# Fitting a minibinder to a DUF1857 protein

The starting design was a helical minibinder of 72 residues, set against a DUF1857 domain-containing protein from Gammaproteobacteria.

Target sequence: MASPFRHEHLVRINDPTIERSMWLTRRQLWNGLRHTVLSPQAMDESIDEASVIENADGTLQREIRRGPTTATDEVRLVTGHSLTICADSRGQFCGSTLTIRIEEPAPEMLFVRFTYEVVGIDDECTEEEDNARRSAYQAYDIERVREARLHARSRGH

Starting binder: GIRELAKKIKALLEAEGEPKAEFYASALVFVKFDPHLVGPVMMILKEIKEIAREKGDKELLSLAEEFERLIR

Predicted starting complex, target first:
């Protein structure tokens, strides 16, 4: 049985080294992160069309088209708190999960925890290959935070 | 396939002295196994295409574009 893959990355949002006028509130951070998930073209210019449909159970279904291919996944929102994106991997429902969680251990000390869990990957990889995969996730997490900040500024805070 | 394209891309990046050639090639291979890596890999391919344009390497640009077609 292949072992599940798990990767976690914590990103500080309100950093004491930046001007406090550039700090985000939880609401601003939430709206920015939500925007990057519900309008994924903000993150990825290769996406031609994206649409969101609410399922009967309250979860959201995303349909994302790149050229001739359409991918679907499911998103669950806990407003102001987390987004969970479940994608099929190798024909397994919810075989690949990304959770984006806002954490605030002290007032205004906002962080985002990105958690990737992939079930059923049958891979033996070198340390270098594993590091490359993890670095790719982390780079994209940083880009998502950047887009979330841009969204907050464009909306006037 | 994907693995063969990643090897060709790596070889060209190495020939051009790119220090991240191994990182790029290794990251590209995993996209087959995780839909959440498609976005990250597209970002990596954008970086590779920028390198190709800067160096005038039309073969590298073509390979990166071919890789994009395979994973979209």
């Amino acid at each position: 049985m292949a072992s599940p893959f798990r990767h976690e990355h914590l990103v500080r949002i309100n950093d004491p080294t930046i001007e406090r006028s550039m700090w985000l509130t939880r609401r601003q951070l939430w709206n920015g992160l939500r925007h990057t998930v519900l309008s994924p073209q903000a993150m990825d210019e290769s996406i031609d069309e994206a649409s969101v449909i609410e399922n009967a159970d309250g979860t959201l279904q995303r349909e994302i088209r790149r050229g001739p291919t359409t991918a679907t996944d499911e998103v669950r929102l806990v407003t102001g708190h987390s987004l969970t994106i479940c994608a099929d991997s190798r024909g397994q429902f919810c075989g690949s999960t990304l959770t984006i969680r806002i954490e605030e251990p002290a007032p205004e000390m906002l962080f985002v925890r990105f958690t990737y869990e992939v079930v059923g990957i049958d891979d033996e990889c070198t340390e270098e290959e594993d590091n490359a995969r993890r670095s790719a996730y982390q780079a994209y997490d940083i880009e998502r935070v950047r887009e979330a900040r841009l969204h907050a500024r464009s909306r006037g805070h | 396939g994907i693995r063969e394209l990643a090897k060709k891309i790596k070889a060209l990046l190495e020939a051009e002295g790119e220090p991240k050639a191994e990182f790029y090639a290794s990251a590209l291979v995993f996209v087959k196994f995780d839909p959440h890596l498609v976005g990250p890999v597209m970002m990596i391919l954008k970086e590779i295409k920028e390198i190709a344009r800067e160096k005038g390497d039309k073969e590298l640009l073509s390979l990166a574009e071919e890789f994009e077609r395979l994973i979209r």

The binder's second and third helices lay along a target helix running from E128 to E143. The turn between them, around binder residues 33 to 36, reached the neighbouring target strands, and the binder's C-terminus rested near target R66.

All structures and effects here come from comparing computer predictions, and none was measured. Each design was compared with the reference, meaning the best design up to that point.

## The turn and the C-terminus

The first design carried D34W. In the binder's turn, D34 hydrogen-bonded to target S96 and Y137 and lay against V118. The predicted effect was negative. The binder could no longer be placed reliably on the target, so there were no new contacts to read. A bulky indole probably cannot stand in for a small carboxylate held between two hydroxyl groups.

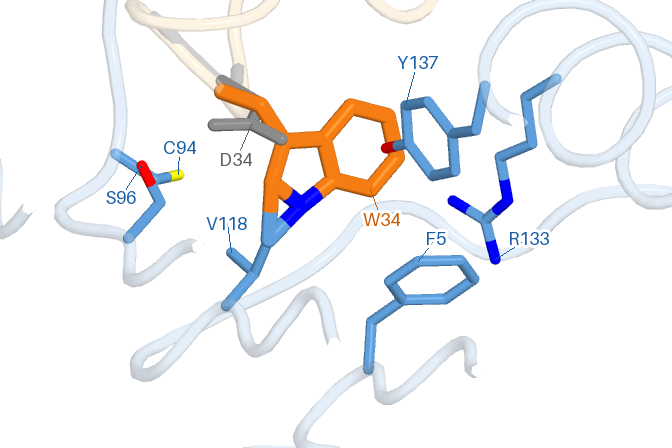
D34W beside target S96, V118 and Y137, with the old side chain in gray, the new one in orange and target residues in blue. These views use one predicted model apiece and draw its polar contacts as dashes; a bond that most other predictions lack is treated as absent in the text.

R72M changed the binder's terminal residue, which touched target R66 and made a backbone hydrogen bond to T69. Predicted binding was about the same, and the reference stayed. Methionine still touched R66, while the hydrogen bond disappeared, as did a contact between binder H36 and target Y116. Neither that bond nor the positive side chain seemed essential.

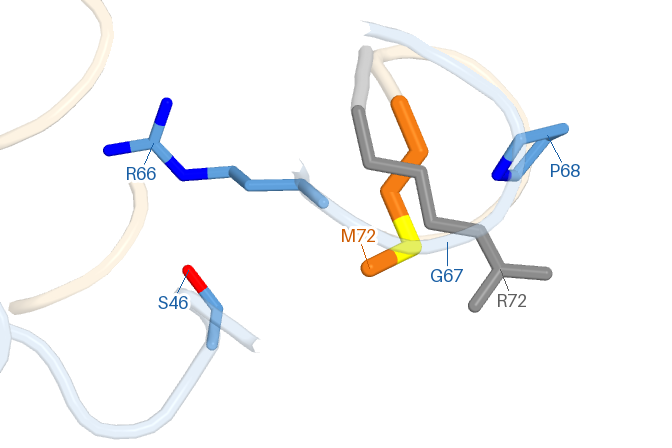
R72M near target S46, R66 and P68.

E16N+R72K paired a different substitution at that terminus with one in the first helix, where E16 had no consistent target partner. This design was expected to be a stronger binder and became the reference. K72 kept both of the arginine's contacts, and N16 stayed out of the interface. The contacts do not explain the gain, and neither substitution can be credited alone.

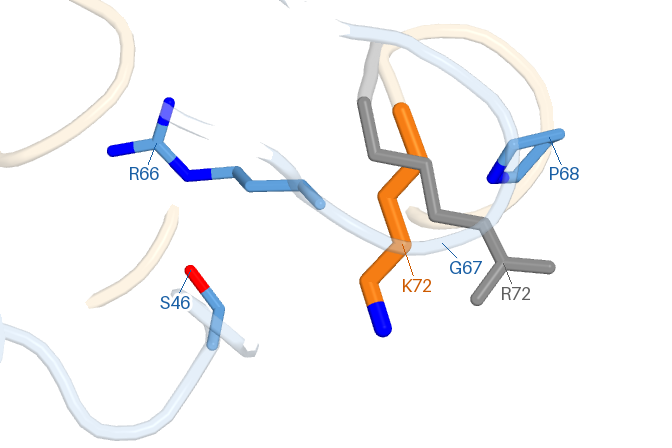
R72K alongside target R66, G67 and P68.

## The second helix

F23I+A27Y altered the face that meets the target helix. Binder F23 rested on target A132 and S135, while A27 only grazed A132 and A136. The predicted effect was strongly negative, and no dependable binding arrangement emerged. Tyrosine may have been too large for the gap between the helices, and isoleucine may have covered less surface than the flat ring it replaced.

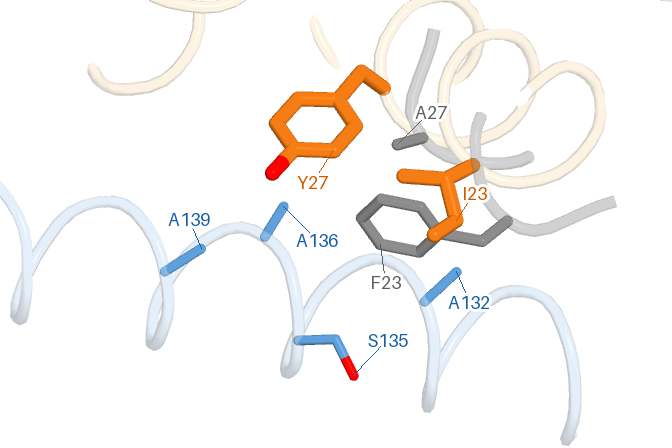
F23I+A27Y facing target A132, S135 and A136.

F33Q came at the end of the same helix, where the reference's phenylalanine just brushed target V118 and I121. The result was expected to be a much stronger binder, and Q33 was carried forward. Glutamine settled against I121 and hydrogen-bonded to target R133, suggesting that a flexible polar side chain suits this spot better than a loosely seated ring. Elsewhere, binder H36 traded hydrogen bonds to the target's S96 and L98 backbone for one to the S96 side chain, and binder R3 lost a salt bridge with target E129.

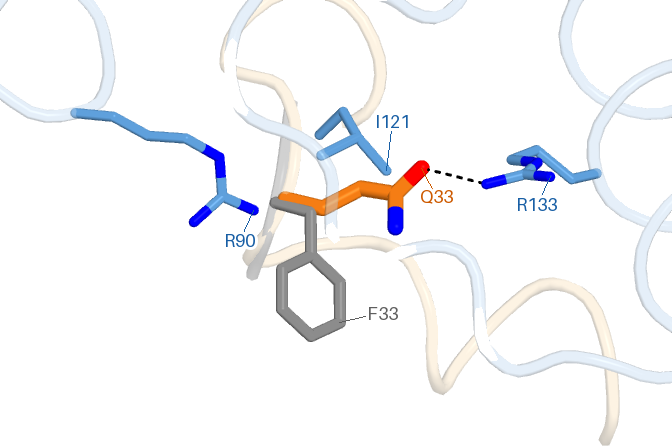
F33Q among target R90, I121 and R133.

## The turn and the third helix

D34L+M42Y replaced the aspartate bonded to target S96 and Y137, along with a methionine touching target S46. A much weaker binder was predicted. L34 found hydrophobic partners in target F5, V118 and I121, and Y42 reached both S46 and R66. However, the aspartate's hydrogen bonds vanished, along with those from binder Q33 and H36. The added packing apparently could not repay that loss, although Y42 may share the blame.

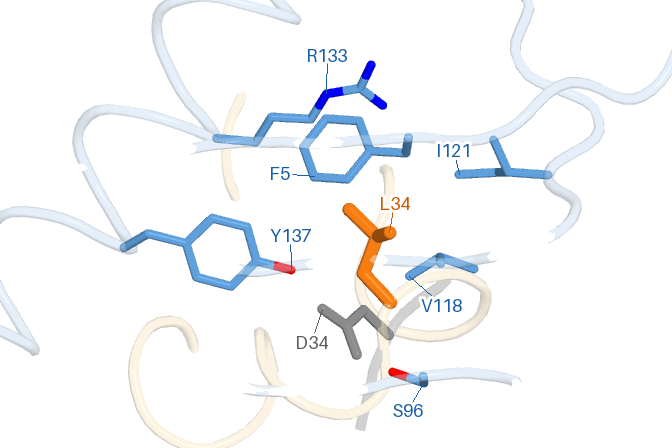
D34L surrounded by target F5, S96, V118, I121 and Y137.

In H36W+P40F, two third-helix residues grew larger. H36 had nestled against target I85, S96, T97, L98 and Y116, hydrogen-bonding to S96, while P40 sat on target A136 and Y140. The effect on predicted binding was large and negative. The binder shifted: W36 touched V118 instead of I85, F40 kept only A136, and neither position 34 nor 36 bonded to S96. One or both rings probably needed more room than was available.

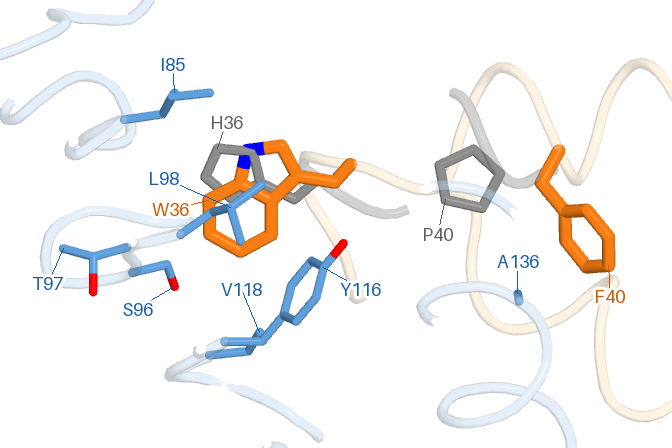
H36W+P40F with target I85, S96, L98, Y116 and A136.

P40W changed only the proline lying on target A136 and Y140. This design was expected to bind far more weakly. Tryptophan touched the same partners, but the binder moved, its M43 leaving target A139 and E143 and its H36 losing the bond to target S96. A compact residue at position 40 likely lets the neighbouring side chains reach the target.

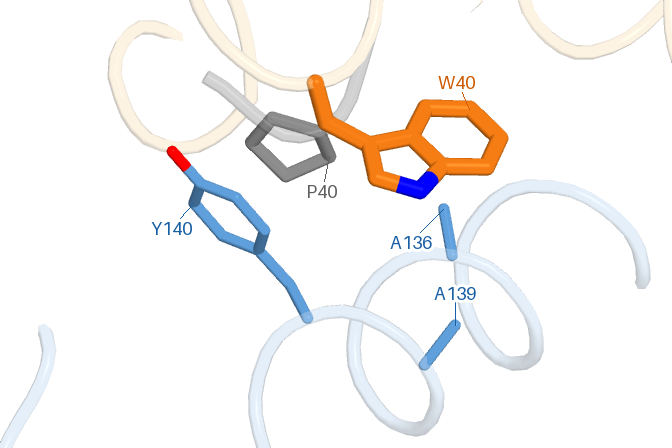
P40W against target A136, A139 and Y140.

Q33I+V38D exchanged the glutamine that met target I121 and R133, and a valine that leaned on target R66. The predicted effect was sharply negative. I33 made only glancing contact with I121, and D38 scarcely reached R66, forming no salt bridge despite the opposite charges. Isoleucine's side chain cannot hydrogen-bond and aspartate is costly to strip of water, so either could have contributed.

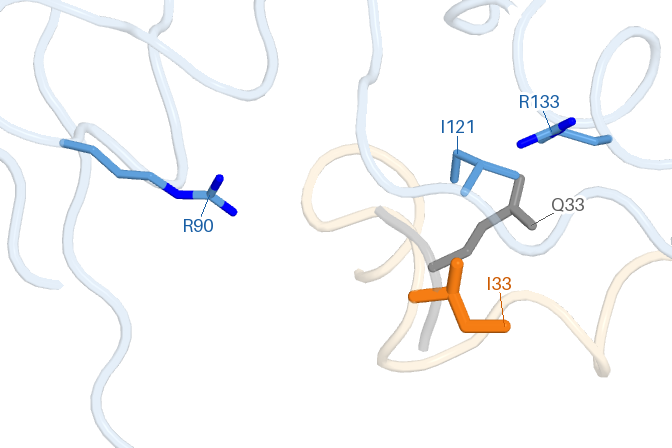
Q33I near target R90, I121 and R133.

## Along the target helix and strands

S26V+Q33F replaced a serine touching target E129 and returned position 33, which contacted target I121 and R133, to phenylalanine. Predicted binding fell a long way. V26 added contact with target A132, while F33 kept I121 without the hydrogen bond to R133. Since F33Q alone had been so favorable, its reversal probably explains much of the drop, leaving the valine's role uncertain.

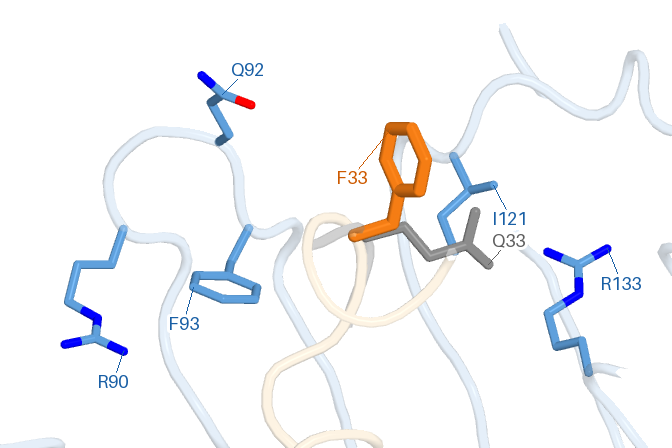
Q33F with target R90, F93, I121 and R133.

Y24K+L37M changed a tyrosine with no lasting target contact and a leucine that lay against target Y137. The predicted effect was positive, and both substitutions joined the reference. M37 touched target R133 as well as Y137, while K24 skimmed target A132. Binder R3 and K10 formed salt bridges with target E129 and E128, respectively, though binder H36 lost its bond to target S96. Flexible methionine may fit better, and lysine may suit the acidic patch nearby, but their effects were not separated.

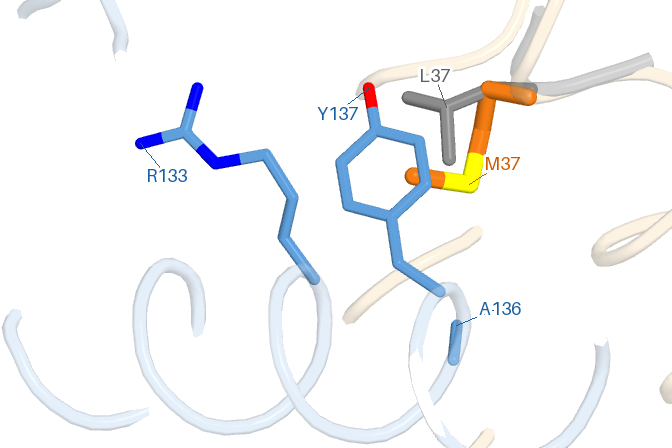
L37M next to target R133, A136 and Y137.

D34H+M43G replaced the aspartate linking target S96 and Y137, together with a methionine spanning target A139, Y140 and E143. The design was expected to be a far weaker binder. Its position on the target was too uncertain to assign contacts. Histidine probably failed to reproduce the aspartate's bonds, while glycine removes side-chain packing and tends to loosen a helix.

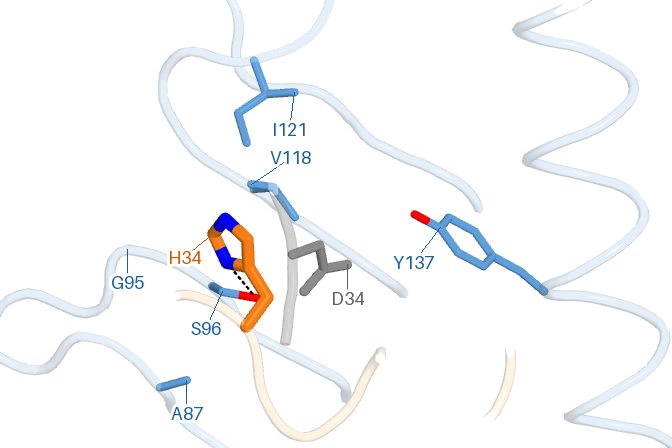
D34H amid target S96, V118, I121 and Y137.

K10Y+H36M involved two separate sites. Binder K10 paired with target E128, and H36 lay across the target strands, hydrogen-bonded to the backbone of I85. Here the predicted effect was negative. Y10 found no steady partner, while M36 touched target I85, C86, S96 and T97 but no longer L98 or Y116. Losing the salt bridge, the histidine's hydrogen bond or its broader packing could each account for the result.

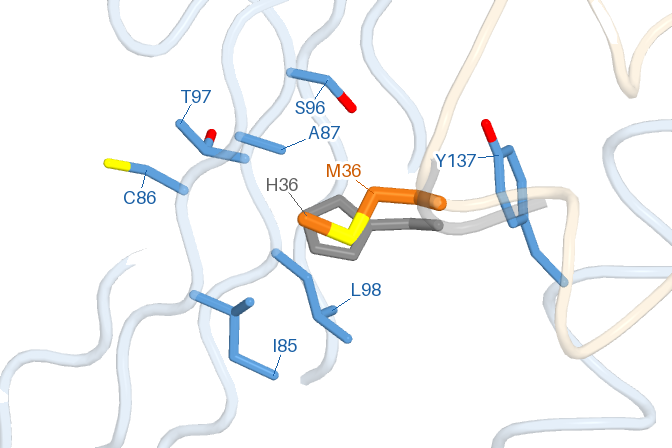
H36M beside target I85, C86, S96, T97 and L98.

## The helix faces

S26N+I44V changed a serine that now hydrogen-bonded to target E128 and touched E129, plus an isoleucine at the edge of target A136. The predicted effect was neutral, so the reference was kept. N26 touched both glutamates without the hydrogen bond, and V44 fell out of contact. Binder K10 lost its salt bridge while P40 gained contact with target Y137, so small losses and gains may have cancelled.

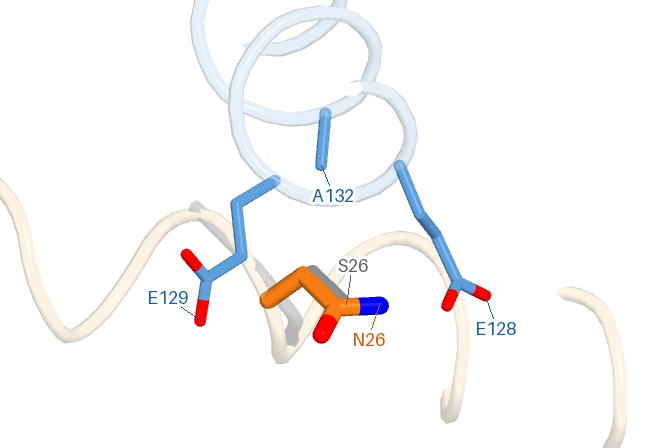
S26N near target E128, E129 and A132.

A27F+K46T replaced an alanine resting on target A132 and a lysine salt-bridged to target E45. Much weaker binding was expected. F27 reached both A132 and A136, but binder F23 lost contact with target E128 and N131, and K10 lost its salt bridge. T46 had no regular partner. As with the earlier tyrosine, a ring at position 27 may crowd the helices, though the missing E45 pairing could matter too.

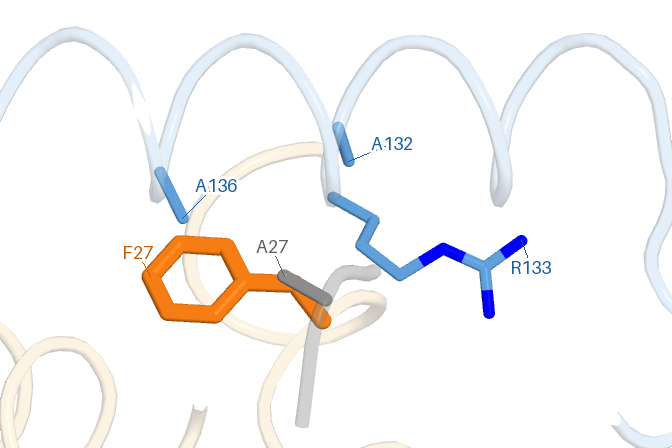
A27F opposite target A132, R133 and A136.

F30Y+M37L added a hydroxyl to the ring lying on target C125, E129 and R133, and restored leucine where methionine touched target R133 and Y137. The predicted effect was strongly negative. L37 kept both partners, but Y30 lost C125, and the salt bridges from binder R3 and K10 disappeared. The hydroxyl may be awkward in a close-packed site, although undoing L37M could also have contributed.

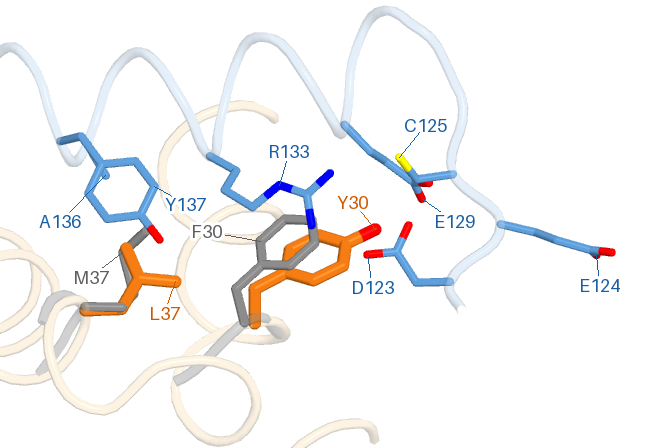
F30Y+M37L with target C125, E129, R133 and Y137.

## What this target wants from a binder

The best design overall carried E16N+Y24K+F33Q+L37M+R72K. It was expected to be a much stronger binder than the start, and its interface was modelled with confidence.

Final binder: GIRELAKKIKALLEANGEPKAEFKASALVFVKQDPHMVGPVMMILKEIKEIAREKGDKELLSLAEEFERLIK

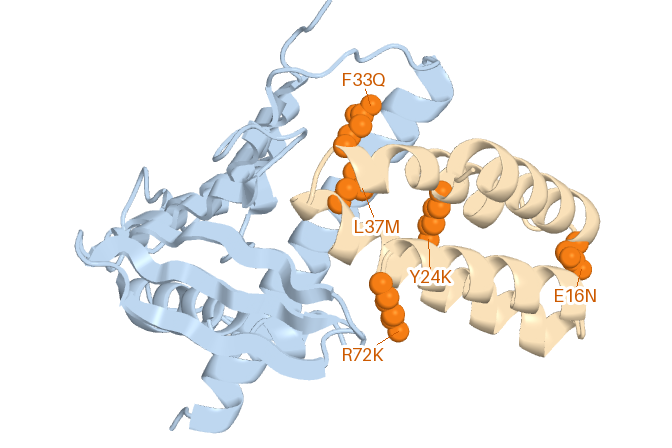
The whole final complex, with the target in pale blue, the binder in pale orange and side chains that differ from the start as orange spheres.

The predictions favor a polar turn on the binder: aspartate at 34 to bond with target S96 and Y137, histidine at 36 against the strands, and glutamine at 33. Glutamine gave the only gain traceable to a single substitution. Its bond to target R133 was absent from the final model, however, where it touched I121 and made a backbone hydrogen bond to S89.

Along the target helix, they favor hydrophobic packing from binder F23, F30, M37 and M43, with compact residues at 27 and 40. At the edges, binder R3, K10 and K46 supply positive partners for target E129, E128 and E45. Most of these preferences rest on modelled contacts and paired substitutions, so they are less certain. Binder positions 26, 44 and 72 tolerated some change.

The predictions argue against large rings at 27 or 40, and against trading the turn's hydrogen-bonding side chains for hydrophobic bulk, even where the replacement touches new target residues.